Side chains at the interface between a nanobody and a carrier domain

The target was a carrier domain-containing protein from Actinomycetes, and the sequence used may be just one domain of it.

Target sequence: MTTSVQNGPADRAGKGLSSAYRQPGTPLEADLARLFAARLQVAPVGVDDDFFELGGHSLMAAELLLDIEQELGFEVTARTLFLQPTIAQLAATMAGTEER

The binder was a 123-residue nanobody, which began as: EVQLVESGGGLVQPGGSLRLSCAASGFTVSESFMYWVRQAPGKGLEWVSEIWGPDGSIKYADSVEGRFTISRDNAKNTLYLQMNSLRPEDTAVYYCAKLNMEFTASTPRFVSRGQGTLVTVSS

The two are predicted to dock like this:
């Protein structure tokens, strides 16, 4: 039995995404994929998938930013998510902050 | 100071229509990410619709798509929600909201919103 859901979150294929699936390549990207999937109720979430193409909207974005801070310890602005809406982009921005 | 004042709610029969208004001051609606949320009695907030800043991209919740239309009048700095084919489950207090782009978990709320306007859909 796979974690790609039979009766749970929606399949990413049904979202009409402009991105091909690319699996997380770092622990941070994996954590972000988990948080995206939970908020969006979509699985699997690829690191090039746009949060807003996946069905995200402003209220979900606010909730996601709180999740990122609470669970991962990163302070990410709404501006960053709206300008950098993929996991790969967010992880790159957050990794730069983390190295400080 | 950012202020939002919702109006246009009222009692309407199922199948009816209402237009909600959100008069804004202290910021420019056409440059902001604006949205409508609603809260039914005893329920949490439900996102309804949004319109994005300068490019005007629009999204709707599945439950209202095809029935509700978000729009804005930039000259009046006002956001609108046209609600058609209203159903009893649309009964809620409706709020308009502005996204604070500098929001983080450690800062004030990511939205400013008004007191809301009550929409009751009932026979």
């Amino acid at each position: 039995m796979t974690t790609s859901v039979q009766n749970g979150p929606a399949d990413r294929a049904g979202k009409g995404l402009s991105s091909a699936y690319r699996q997380p390549g770092t622990p941070l990207e994996a954590d972000l994929a988990r948080l995206f999937a939970a908020r969006l109720q979509v699985a699997p979430v690829g690191v090039d998938d746009d949060f807003f193409e996946l069905g995200g909207h402003s209220l979900m974005a606010a909730e996601l930013l709180l999740d990122i801070e609470q669970e991962l310890g990163f302070e990410v602005t709404a501006r960053t998510l709206f300008l950098q809406p993929t996991i790969a982009q967010l992880a790159a921005t957050m990794a730069g902050t983390e190295e400080r | 100071e950012v202020q939002l004042v919702e109006s246009g709610g009222g009692l309407v029969q199922p199948g009816g229509s209402l237009r909600l208004s959100c008069a804004a001051s202290g910021f420019t609606v056409s440059e902001s990410f604006m949205y409508w949320v609603r809260q039914a009695p005893g329920k949490g907030l439900e996102w309804v619709s949004e319109i994005w800043g300068p490019d005007g991209s629009i999204k709707y919740a599945d439950s209202v798509e095809g029935r509700f239309t978000i729009s804005r009048d930039n000259a009046k700095n006002t956001l609108y929600l046209q609600m058609n084919s209203l159903r009893p489950e649309d009964t809620a207090v409706y709020y308009c909201a502005k996204l604070n782009m500098e929001f983080t978990a450690s800062t004030p709320r990511f939205v400013s919103r008004g007191q809301g306007t009550l929409v009751t859909v009932s026979s």

The site combined helical residues of the target (F52, S58, L59, A62, L65, L66, E69, A78, R79 and F82) with its loop residues G56, H57, E75 and T77. All structures and outcomes here were computed rather than measured, so every effect on binding is a prediction.

At the start, the binder's CDR1, CDR2 and framework residue W47 met the area around target S58 and F82, while CDR3 reached across to E69 and R79. Each candidate added a few swaps to the best design so far, the incumbent, and only a candidate that beat it passed its swaps on.

Relative to the starting design, K59→I/F110→H was predicted to bind far worse. Binder K59 had hydrogen-bonded to the backbone of target F52 and G56, and binder F110 had rested against target L59 and A62. Isoleucine has no side-chain donor, which may have mattered, but the candidate could not be placed reliably on the target.

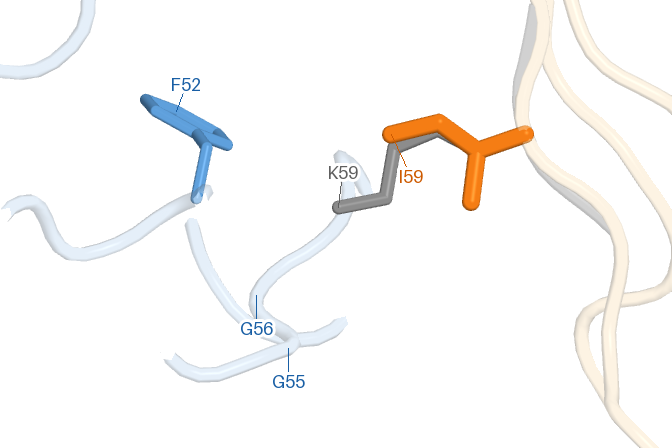
K59→I laid onto the earlier pose, with the old side chain in gray, the new in orange, and target F52, G55 and G56 in blue. The close-ups each come from a single predicted structure, whose polar contacts are dashed; the text goes by what most predictions agree on, which may be fewer bonds.

Carrying S32→A/E102→D/T104→P, the binder was expected to attach more firmly, and it became the incumbent. Position 32 had no lasting contact either way, D102 kept the salt bridge to target R79, and P104 stayed against target E75 while leaving T77. Nearby, binder F103 lost its hold on target L65, L66 and A78, while binder M101, A105 and S106 gained contacts with A78, L65 and E69, respectively. Proline restricts the backbone and may have reseated CDR3, though no swap was tested alone.

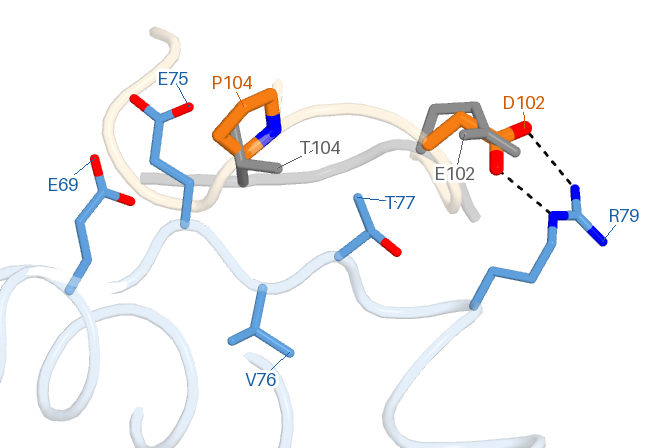
T104→P and E102→D beside target E69, E75, V76, T77 and R79.

With E50→N/S106→Y, the modelled complex appeared far less stable than the incumbent. Binder E50 had hydrogen-bonded to the backbone and side chain of target S58, and binder S106 to target E69. No dependable arrangement emerged, but a shorter, neutral asparagine and a bulky tyrosine could each have disturbed these bonds.

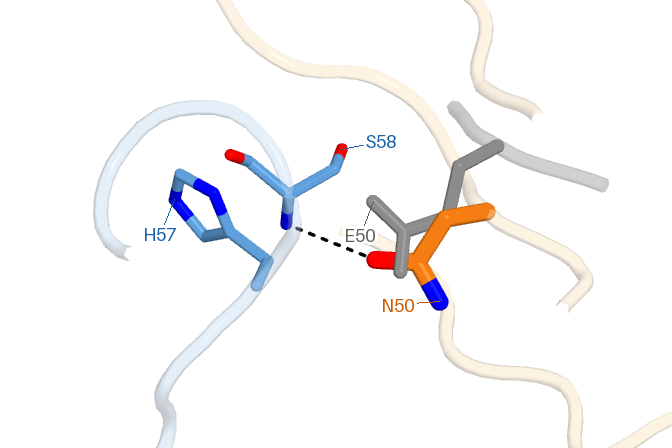
E50→N beside target H57 and S58.

Predicted affinity after M101→Y/D102→I/A105→L stood far below the incumbent's. Binder M101 had lain against target A78, R79 and F82, and binder A105 against target L65 and L66. Isoleucine removed the charge that paired with R79, and the larger residues may have crowded their sites, although the new binding geometry was too uncertain to tell.

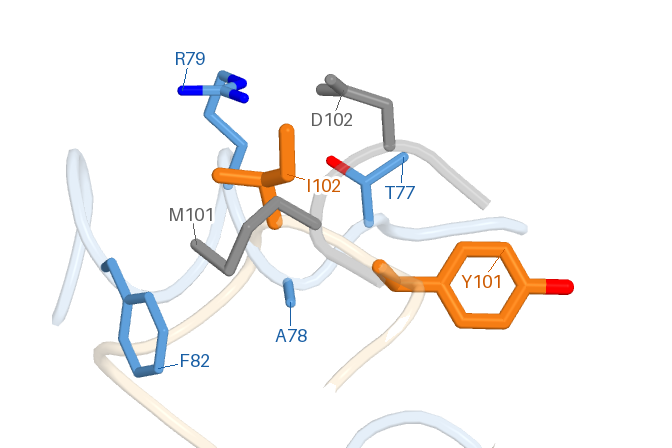
M101→Y and D102→I laid onto the earlier pose, with target T77, A78, R79 and F82.

With F33→D/D102→N, computed binding deteriorated sharply, and no trustworthy placement remained. The swaps put a carboxylate where binder F33 had met the ring of target F82, and neutralized the partner of target R79. Either could have been costly.

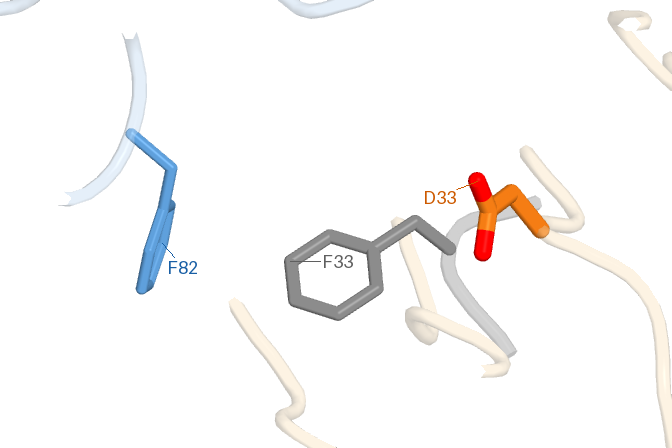
F33→D beside target F82.

Relative to the incumbent, Y35→G/S106→G/F110→K was predicted to bind far worse. Binder Y35 had touched target S58, binder S106 had bonded to target E69, and binder F110 had covered target A62 and L65. The candidate found no convincing fit, perhaps because the glycines stripped away side chains while lysine brought charge to a nonpolar patch.

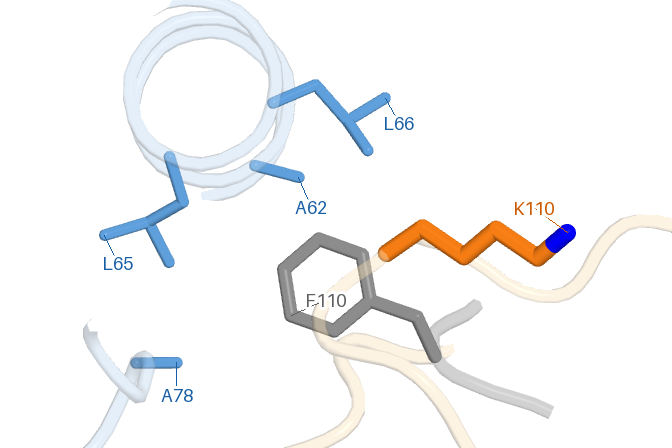
F110→K beside target A62, L65, L66 and A78.

Carrying E50→F/P104→L/A105→D, the binder was expected to attach much less firmly. Its position on the target was unresolved, leaving only the old contacts as clues. Phenylalanine could not reproduce the hydrogen bonds to target S58, leucine removed the proline beside target E75, and aspartate put negative charge where alanine had met target L65, L66 and the acidic E69.

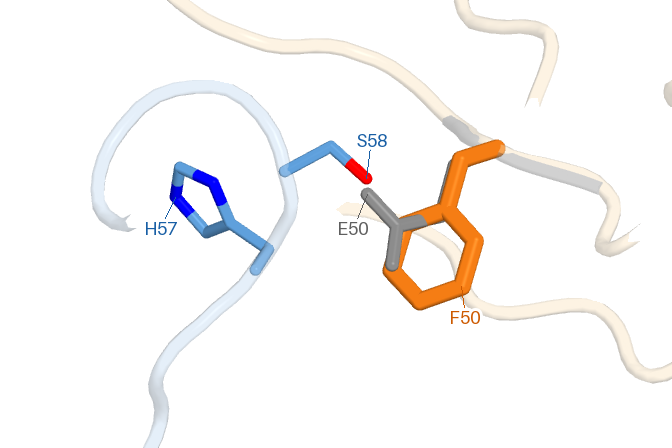
E50→F laid onto the earlier pose, with target H57 and S58.

Predicted affinity after F33→L/R109→S stood above the incumbent's, and this candidate took its place. Binder L33 retained contact with target F82 and also reached S58, while binder L99 shifted from target F82 to A62. Position 109 had no stable contact before or after. Leucine may have fitted better while keeping the nonpolar character that aspartate lacked, but its effect was not separated from that of R109→S.

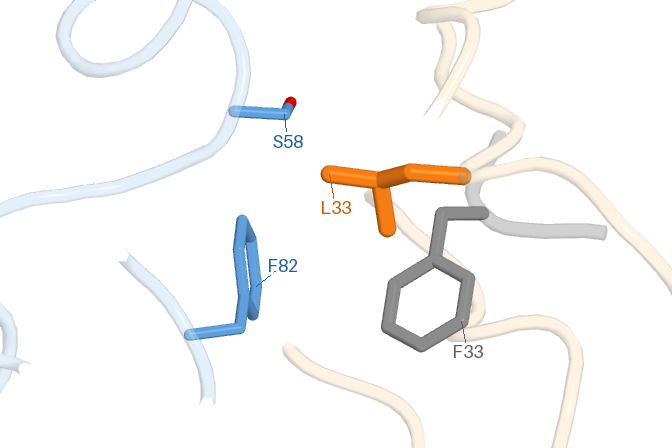
F33→L beside target S58 and F82.

With M101→E/D102→Y, computed binding fell steeply. Binder E101 kept the backbone hydrogen bonds to target A78 and R79 and formed a salt bridge with R79, but lost methionine's packing against A78 and F82. Binder Y102 touched and hydrogen-bonded to R79 in place of the old salt bridge. Relocating the charge pair apparently did not make up for the lost nonpolar contact.

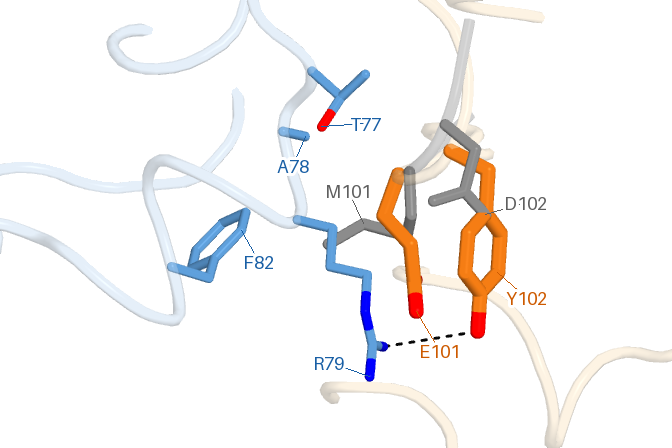
M101→E and D102→Y beside target T77, A78, R79 and F82.

Relative to the incumbent, A105→K/S106→N was predicted to bind far worse. Neither new residue held on to the target, so the packing against its L65 and L66 and the hydrogen bonds to its E69 disappeared. A long, charged lysine may have been unable to occupy alanine's place.

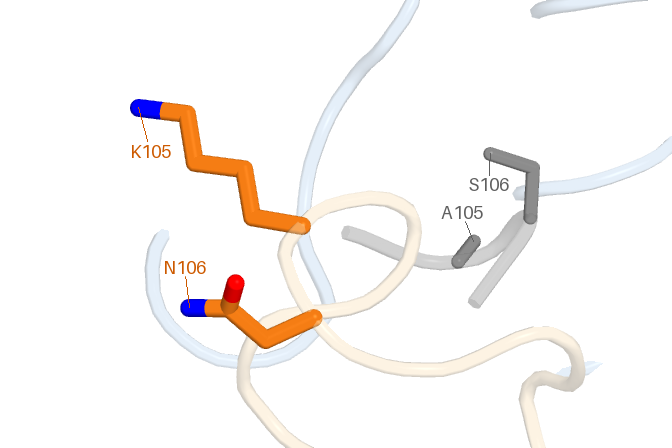
A105→K and S106→N, with the old binder laid onto the new pose.

Carrying F103→M/S106→D, the binder was expected to attach about as firmly, and the incumbent stayed. Binder F103 had only grazed target T77, so methionine's lack of contact probably cost little. Binder D106 touched target E69 without the old hydrogen bonds and sat near the like charges of E69 and E75. The contacts did not explain why this was tolerated.

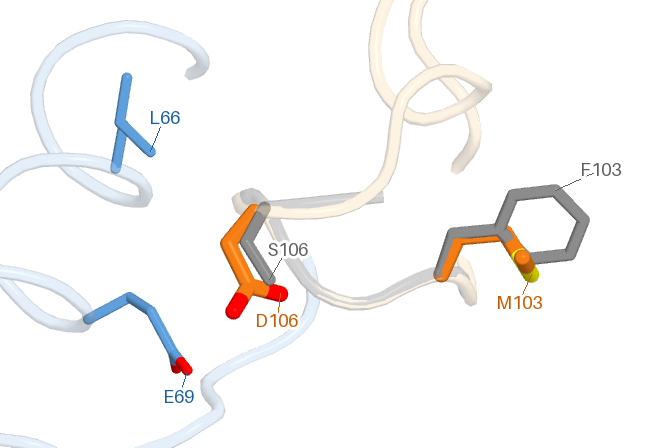
S106→D and F103→M with target L66 and E69.

With E50→H/A105→H, the modelled complex appeared far less stable than the incumbent. Binder H50 still touched target S58 but no longer hydrogen-bonded to it. Binder H105 met target L66 and bonded to E69, but left L65, and binder S106 lost its bonds to E69. These losses seemingly outweighed a bond gained between binder K59 and the backbone of target F52.

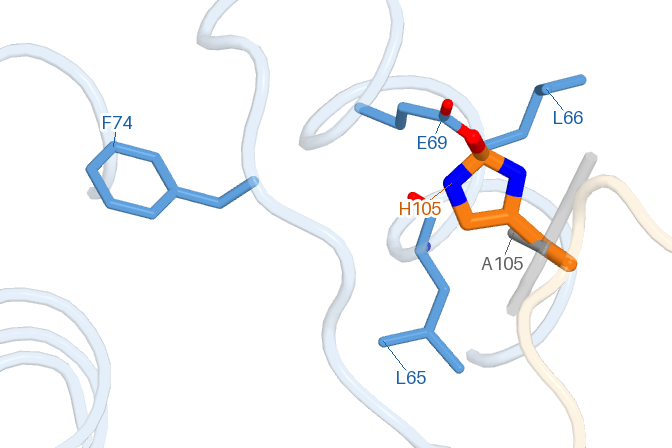
A105→H beside target L65, L66, E69 and F74.

Predicted affinity after D55→E/F103→L stood above the incumbent's, and both swaps were carried forward. Binder position 55 had no persistent contact either way, L103 gave up a faint brush with target T77, and binder L99 lost contact with target A62. Nothing in these contacts accounted for the gain.

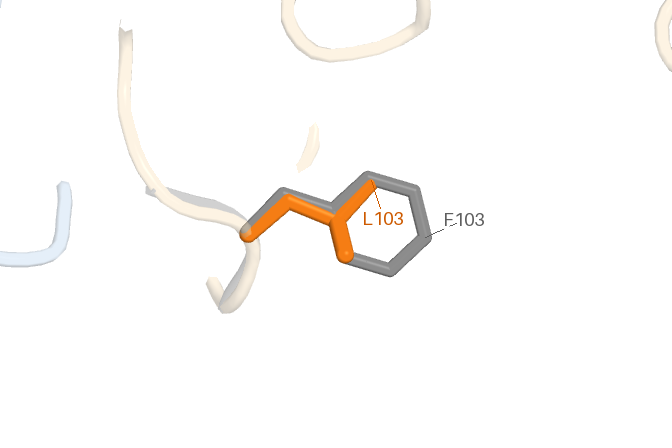
F103→L on the binder.

With S30→R/W52→I, computed binding held roughly steady, and the incumbent was retained. Binder position 30 remained without a regular partner, and I52 met target F82 as tryptophan had, suggesting that a large ring was not essential there. Binder L99 regained target A62, while binder W47 lost a hydrogen bond to target S58.

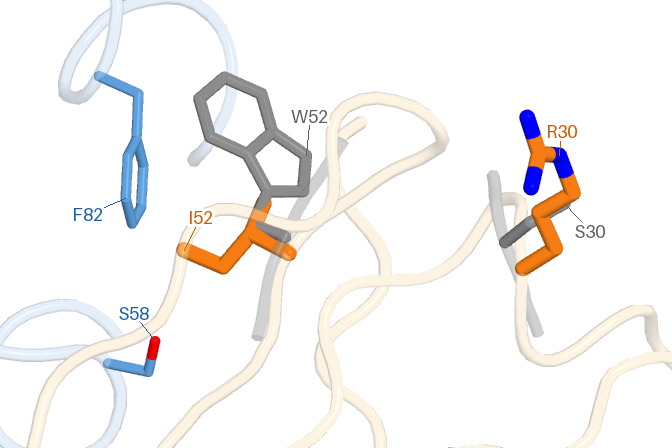
W52→I and S30→R with target S58 and F82.

Relative to the incumbent, M34→I/I58→T/T107→S was predicted to bind worse. None of these binder positions engaged the target consistently, and binder E50, K59 and L99 even gained contacts with target H57, F52 and A62, respectively. The contacts left the decline unexplained, though an effect on the nanobody's own loops was possible.

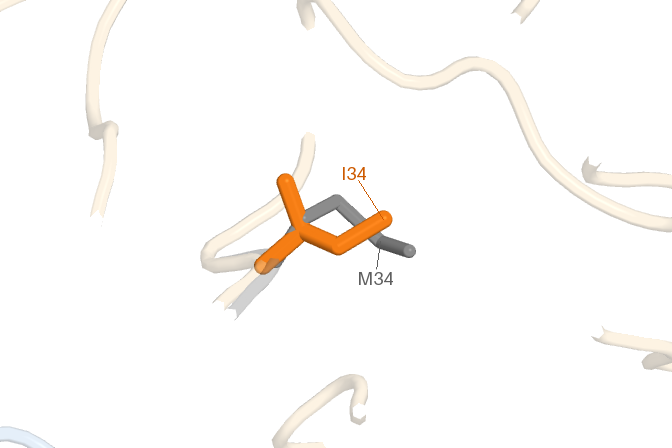
M34→I on the binder.

Carrying W52→F/F110→H/V111→I, the binder was expected to attach less firmly. Its position 52 still met target F82, its H110 still covered target A62 and L65, and its I111 and L99 now packed against A62. The more polar histidine may have suited that patch poorly, although the swaps were not separated.

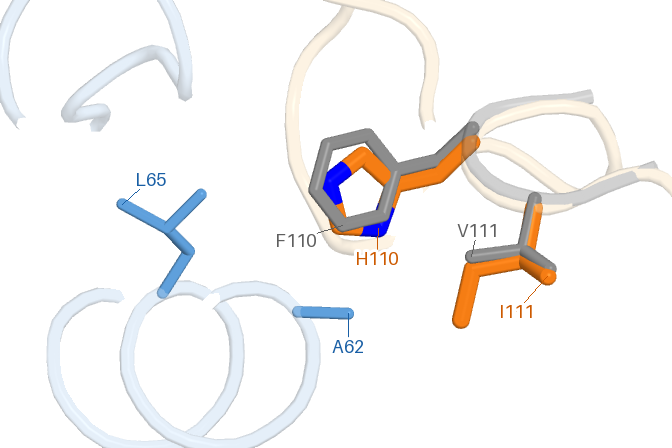
F110→H and V111→I beside target A62 and L65.

The best design overall carried S32→A/F33→L/D55→E/E102→D/F103→L/T104→P/R109→S. It was predicted to bind far better than the start, with a confidently modelled interface.

Final sequence: EVQLVESGGGLVQPGGSLRLSCAASGFTVSEALMYWVRQAPGKGLEWVSEIWGPEGSIKYADSVEGRFTISRDNAKNTLYLQMNSLRPEDTAVYYCAKLNMDLPASTPSFVSRGQGTLVTVSS

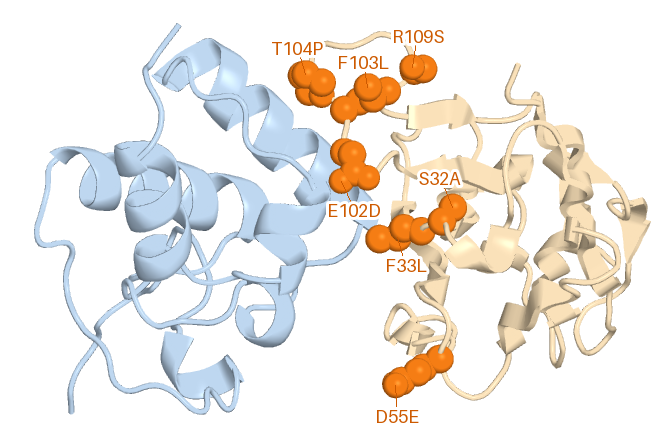
The final complex, with the target in pale blue, the binder in pale orange and the side chains changed from the start as orange spheres.

Taken together, the predictions favored nonpolar cover for the target's hydrophobic surface. Binder L33, W52 and M101 gathered around target F82, binder L99 and M101 met target A78, and binder F110 and a small A105 covered the stretch formed by target A62, L65 and L66. Binder P104 lay against target E75.

They also favored polar anchors beside that cover: a glutamate at binder position 50 bonding to target S58, supported by binder Y35 and W47, a lysine at 59 reaching the backbone of target G56, and an acid at 102 pairing with target R79. Backbone hydrogen bonds tied binder M101 to target A78 and R79. Binder S106 bonded to target E69, though one candidate lost those bonds without a net penalty.

The predictions disfavored candidates that replaced binder E50, removed the acid at 102, enlarged A105, or put charged or more polar residues at 33, 101 or 110. Because swaps always came in groups, these preferences remain inferences, and even positions with little or no target contact shifted predicted binding in both directions.